A helical minibinder against catechol O-methyltransferase

A phenylalanine in a surface loop is the most distinctive residue of this site on catechol O-methyltransferase from Archelosauria. Here a 65-residue minibinder directed at the site is mutated, with each mutant made from the running best and compared with it. All structures, and all verdicts on whether binding improves, weakens or holds, are computed rather than measured.

Target sequence: AVLPGVFRTGEDRALGNRPQGTNTPLTVLELGTYCGYATILMAQCLPMGARLYTVEMDPRNAAVAEKVIRLAGFDEDTVELIVGASEEVIPQLKEKHGLLKADFVFMDHWKRCYLRDLQLLEAHGLLLEGATIVADNVVFPGAPHFLQYVKTCGKYQCKMHRTSLEYFRAIPDGMAELTYTGLD

Starting binder: MPKYKFTPEELEEFKELAKYAVKIEDDPEVSDEEYEEAYEAVEAAKKSADEETVEIVMKYAQSQL

Modelled complex:
Amino acid sequence: AVLPGVFRTGEDRALGNRPQGTNTPLTVLELGTYCGYATILMAQCLPMGARLYTVEMDPRNAAVAEKVIRLAGFDEDTVELIVGASEEVIPQLKEKHGLLKADFVFMDHWKRCYLRDLQLLEAHGLLLEGATIVADNVVFPGAPHFLQYVKTCGKYQCKMHRTSLEYFRAIPDGMAELTYTGLD
Amino acid sequence: MPKYKFTPEELEEFKELAKYAVKIEDDPEVSDEEYEEAYEAVEAAKKSADEETVEIVMKYAQSQL
Repeated sequence: AVLPGVFRTGEDRALGNRPQGTNTPLTVLELGTYCGYATILMAQCLPMGARLYTVEMDPRNAAVAEKVIRLAGFDEDTVELIVGASEEVIPQLKEKHGLLKADFVFMDHWKRCYLRDLQLLEAHGLLLEGATIVADNVVFPGAPHFLQYVKTCGKYQCKMHRTSLEYFRAIPDGMAELTYTGLD
Repeated sequence: MPKYKFTPEELEEFKELAKYAVKIEDDPEVSDEEYEEAYEAVEAAKKSADEETVEIVMKYAQSQL
């Protein structure tokens, strides 16, 4: 489960980390829309003019999410939903969708996809220096190869967070918060 | 359903499920469907097991990477 405050804090941190003189709109990327719940939480935290791109592979989930997002009052200029597999969508984000660099990325799709998709974002130059990446449910069974990479590759500062709900259940899980350093 | 401490046999089964799931995460020869089934089997065991059992299995699986 994702705490709502994680999105507000993460988006605020991403804004604070932007290189001096950056004048592009704050840009958020979500991998794994599902029903649009986290999408709406992130959209509610957006400053004026910001954009959120959200990617969902299952067209049935996407149809539900589209209705929920629009009923919440967010139009396509604010929240753009893209139907497709993340490995096919990420390489097209710049040319087809106009996403140049993401300030904040939220990953909550299939855990095996986390590392591959992060590396695709790196390869296509889609991460702004100072960008925040949040990946949910990474501890157990989690995303161990993703965690190993981000802790050892030298491109990210990695901080681990546990939720109070997970703490009450005493089930070890957590969320990784990454800051992209821009070093390749 | 109340969580419980797994017997030694149940613990070994949970360890094998967890070991497999973490190893196949990055294996391109394993389909997404096979991966999801393995992941969900671990989640099901996790829902039944008490905190101590889950910590033991988690640490074991992490040691196998």

Below, residues numbered above 65 are the target's and the rest are the binder's. The phenylalanine, F140, is surrounded by binder residues F14 and A18 of helix 1, V42 and K46 of helix 2, and V54, V57 and M58 of helix 3. Target R112 hydrogen-bonds to the binder's backbone where helix 1 runs into a loop.

The first mutant combines E25→A and E51→K. E25, in helix 1, lies against target R112, A143, P144 and H145, and hydrogen-bonds to H145; E51, in helix 3, touches A170. The mutant ranks worse than the start. A25 keeps only a backbone bond to R112 and K51 grazes A170, so lost contact may be responsible.

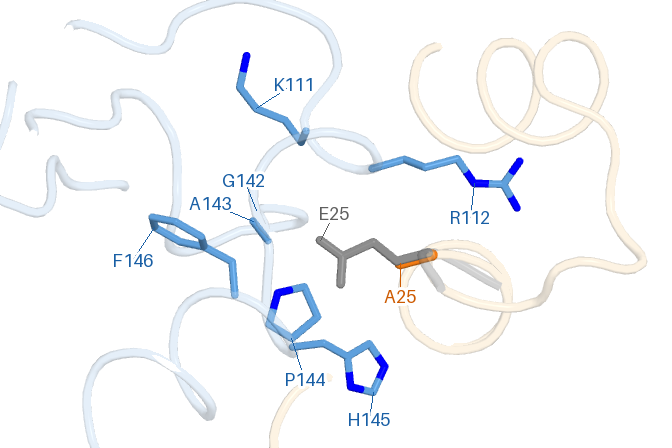
E25→A near target R112 and H145, with the old side chain gray, the new one orange and target residues blue. These views use one predicted model apiece and draw its polar contacts as dashes; the text follows the consensus of the predictions, so the two can differ.

E25→S, again with E51→K, alters the same contacts and also ranks worse. Serine hydrogen-bonds to H145 and K51 meets R169, but the small hydroxyl side chain apparently cannot replace glutamate's packing.

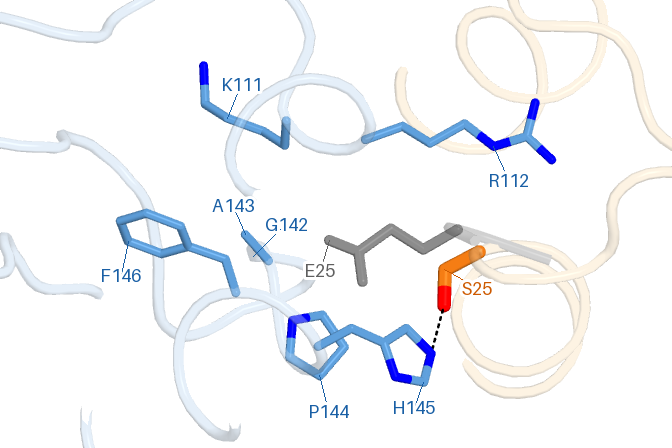
E25→S beside target R112, P144 and H145.

K46→Y and V57→L change two neighbours of F140, of which K46 also bonds to its backbone and touches I171. By the model, binding is far less likely. No reliable pose emerges, perhaps because larger side chains crowd F140.

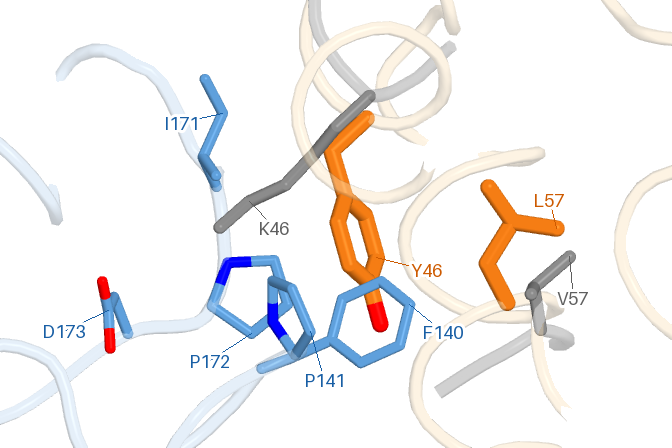
K46→Y and V57→L, laid onto the earlier pose, near target F140 and I171.

E25→Q revisits the H145 contact, while L65→F changes the terminal residue resting on P144. The pair ranks worse. F65 still touches P144, but Q25 trades H145 for the G142 backbone, and binder E43 approaches the like-charged D173. Either shift could hurt.

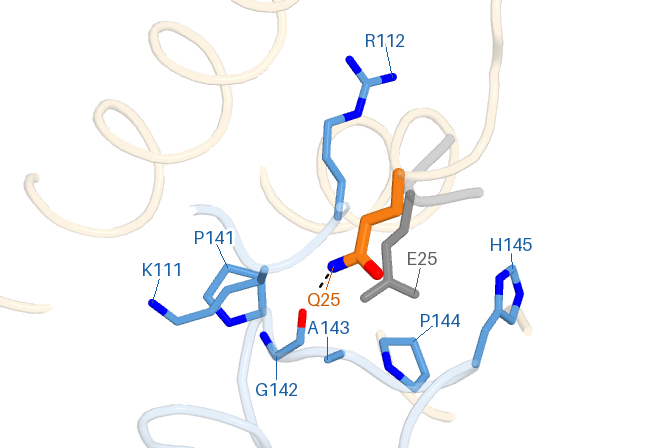
E25→Q among target R112, G142 and H145.

F14→S removes a ring from beside F140, and V30→E changes a loop residue whose backbone bonds to R112. This mutant ranks far worse and cannot be placed with confidence. Lost cover for F140 is a plausible cause, though V30→E may contribute.

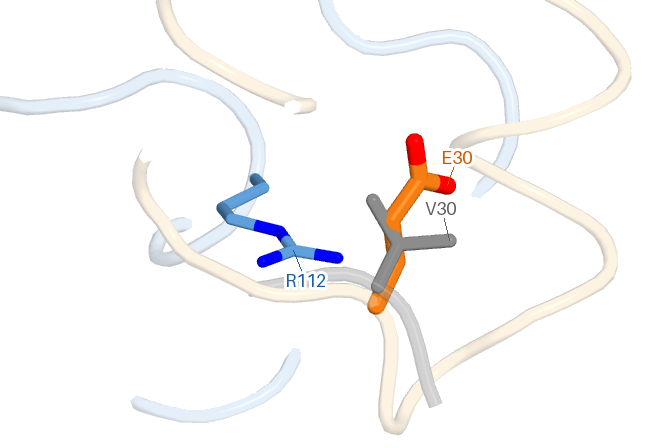
V30→E, laid onto the earlier pose, beside target R112.

K3→R alters a loop residue that only brushes R169, and E51→I replaces the glutamate against A170. The result ranks better and becomes the running best. Both new side chains rest on target I171, suggesting better nonpolar packing, although their contributions cannot be separated.

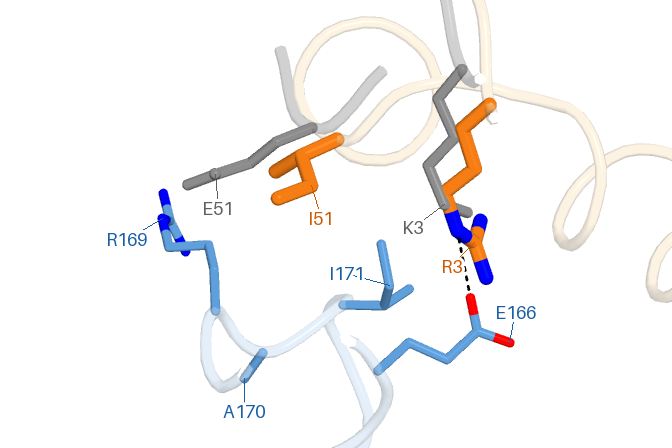
E51→I and K3→R near target R169, A170 and I171.

On this background, R3→H and F14→K change contacts with I171 and F140, respectively. Predicted binding becomes far less likely, with no dependable pose. As with serine, a polar residue at position 14 probably suits F140 poorly.

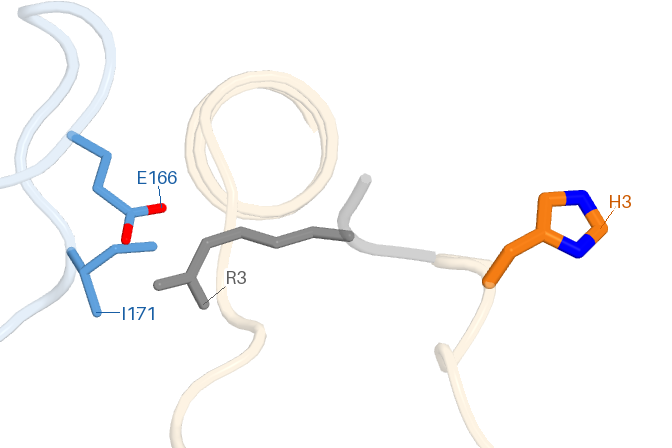
R3→H, laid onto the earlier pose, near target E166 and I171.

In helix 2, Y39→E replaces a ring lying on K111 and P141, while S48→Q changes a residue without lasting target contact. The mutant ranks worse. E39 forms a salt bridge with K111, but it and E43 lose P141, and E25 loses some packing. The charge pair seems insufficient compensation.

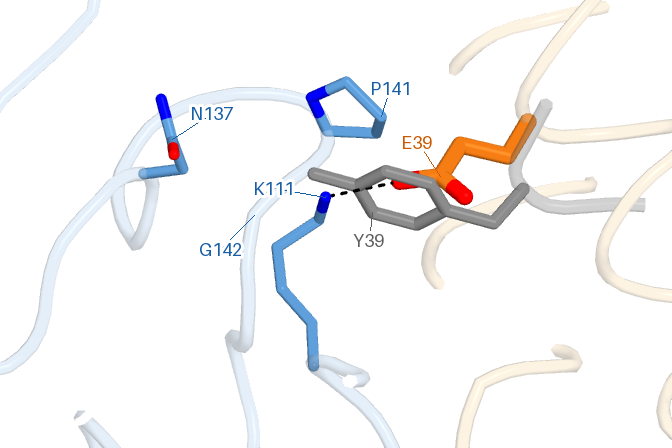
Y39→E beside target K111 and P141.

Next come D32→I and I51→M. D32, in helix 2, touches W110 and forms salt bridges with R112 and R116; I51 touches I171. The model finds binding less likely. I32 keeps only W110 and M51 has no stable partner, losses that apparently outweigh new hydrogen bonds from binder Y35 and E36.

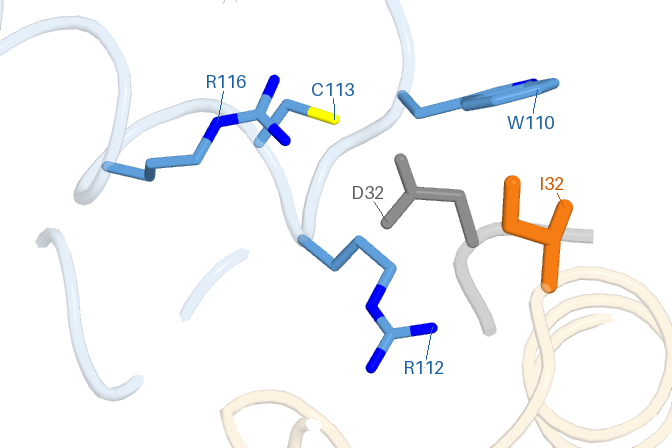
D32→I among target W110, R112 and R116.

D32→L removes the same salt bridges, and Y35→Q replaces a helix 2 ring lying against R112. Together they rank far worse. No trustworthy pose is found, possibly because R112 loses both charge pairing and packing.

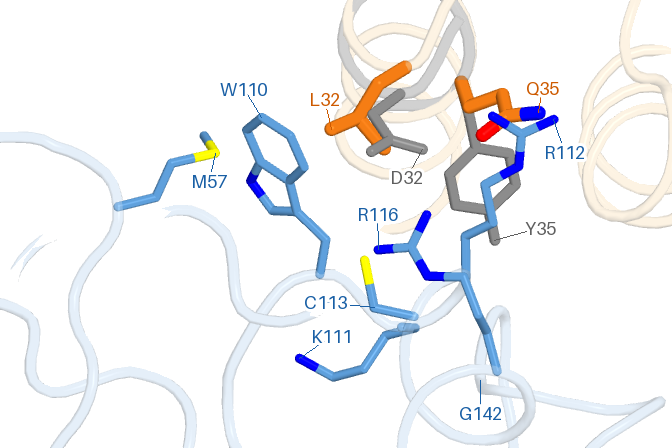
D32→L and Y35→Q, laid onto the earlier pose, near target W110, R112 and R116.

K46→L accompanies V54→I. In the running best, K46 bonds to the F140 and P172 backbones and pairs with D173, while V54 touches F140 and P172. The ranking is far worse and the pose uncertain. Leucine cannot make lysine's polar bonds, which may explain the drop.

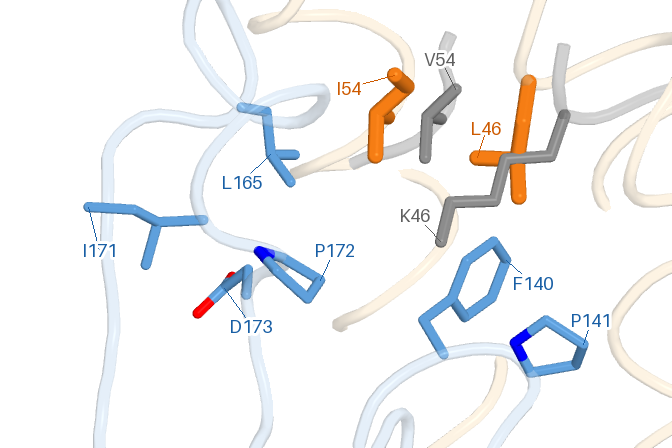
K46→L and V54→I around target F140, P172 and D173.

E36→S shortens a helix 2 residue lying on W110, and L65→R replaces the leucine against P144 and H145. This combination ranks worse. S36 loses W110, R65 retains only P144, and E43 leaves P141, so reduced packing is the likely cost.

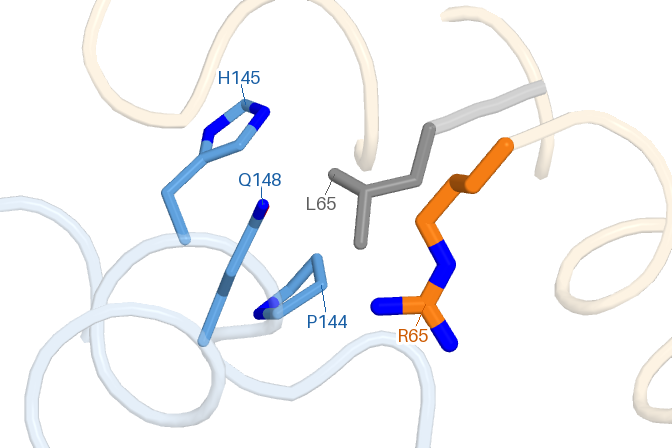
L65→R near target P144, H145 and Q148.

E43→D shortens a helix 2 contact with P141, while K46→M removes the amine that bonds to the F140 loop. Binding is far less likely by the model, which settles on no clear pose. Each K46 replacement points to a need for that amine, although none was tested alone.

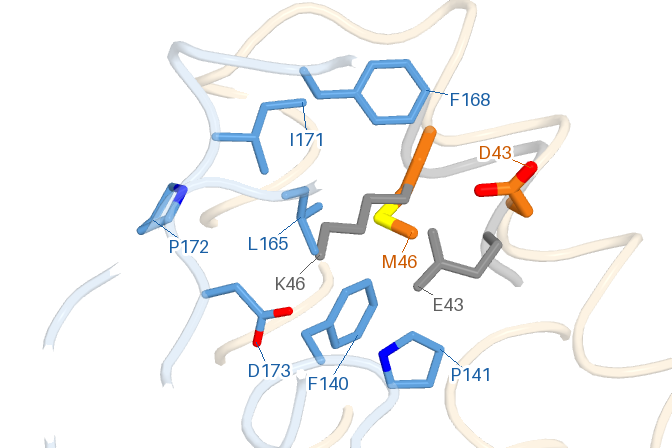
K46→M and E43→D near target F140, P141 and D173.

In helix 1, A21→L enlarges a residue with no persistent target contact, and D26→V replaces an aspartate against H145. The mutant ranks better, and both mutations are carried forward. L21 reaches P141 and V26 keeps H145, while V22 gains contact with P144 and H145, and E25 bonds to the F146 backbone. Together the mutations seem to seat the helix more closely.

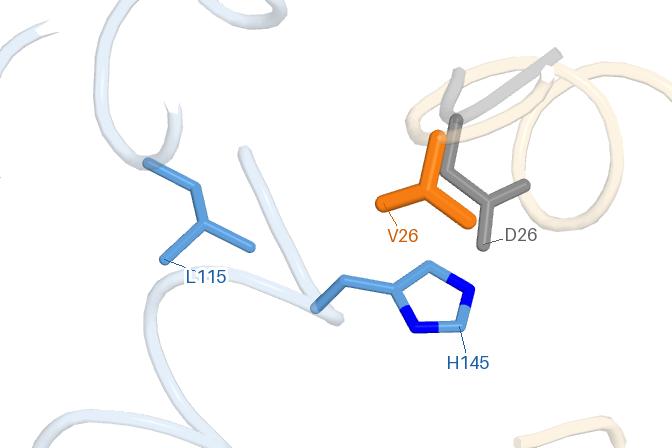
D26→V beside target L115 and H145.

R3→Y changes a residue now only skimming I171, and E25→I replaces the glutamate bonded to the H145 and F146 backbones. The pair ranks far worse, with no credible pose. Isoleucine's side chain cannot accept hydrogen bonds, a likely handicap here.

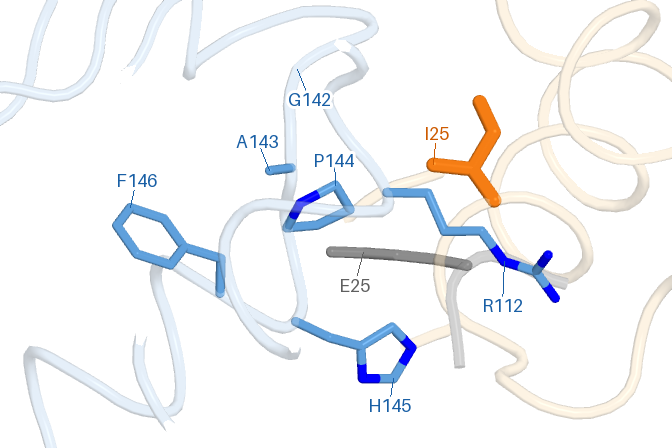
E25→I, laid onto the earlier pose, near target H145 and F146.

S31→D alters a loop residue bonded through its backbone to R112, and M58→F a residue touching F140 and P172. The ranking is essentially unchanged, so neither is kept. F58 meets V139 and F140, D31 scarcely reaches R112, and binder V42 loses F140; gains and losses may cancel.

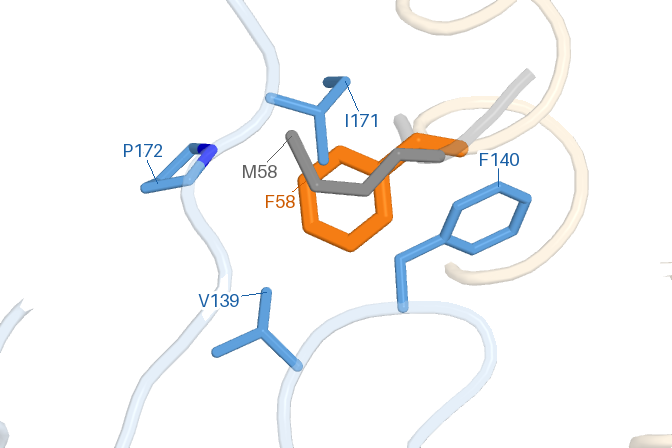
M58→F among target V139, F140 and P172.

A18→K replaces a small residue against F140, and P28→G a loop proline with no regular target contact. Modelled binding is far less likely, and the pose is unresolved. Lysine may crowd F140, or glycine may loosen the loop.

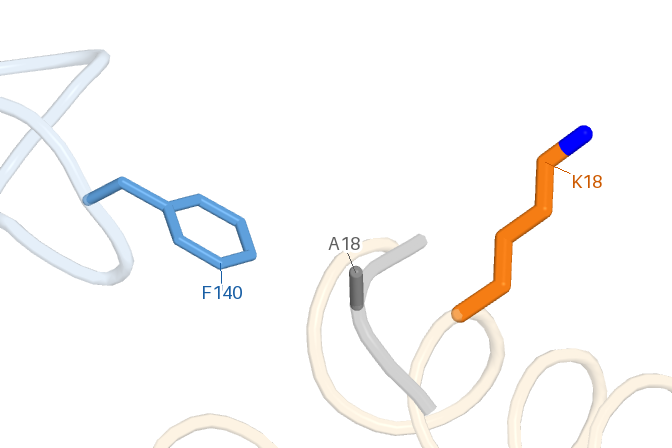
A18→K, laid onto the earlier pose, beside target F140.

L21→N and V57→G replace side chains resting on P141 and F140, respectively. This mutant ranks far worse and has no reliable placement. Both mutations remove nonpolar surface, and glycine may also destabilize helix 3.

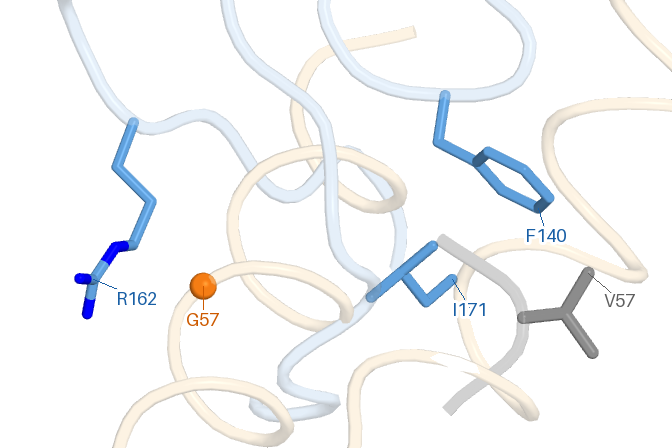
V57→G, laid onto the earlier pose, near target F140 and I171.

The best design overall carries K3→R, A21→L, D26→V and E51→I. It ranks far better than the start, and its interface is predicted with confidence. R3 and I51 make no steady target contact in this final complex, so its contacts do not explain their earlier benefit.

Final binder: MPRYKFTPEELEEFKELAKYLVKIEVDPEVSDEEYEEAYEAVEAAKKSADIETVEIVMKYAQSQL

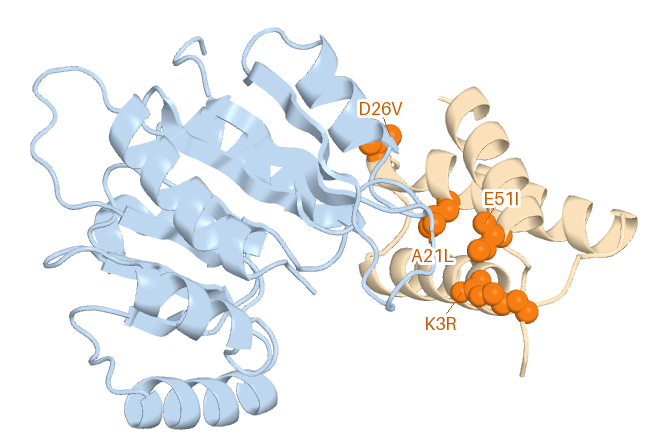
The final complex, with the target pale blue, the binder pale orange and side chains that differ from the start as orange spheres.

The predictions favor a nonpolar pocket around target F140, built from binder F14, a small A18, V42, V54, V57 and methionine or phenylalanine at 58, with K46 bonding to the target backbone. They favor L21 and Y39 against P141, V26 against H145, and glutamate at 25 to accept hydrogen bonds from the H145 and F146 backbones. Target R112 is best served by the binder's loop backbone, an acidic D32 and the ring of Y35. Because mutations came in pairs, these individual preferences remain inferences. The changes to avoid are polar or charged replacements in the F140 pocket, removal of E25, D32 or K46, and exchanging the packing on P141 for a salt bridge.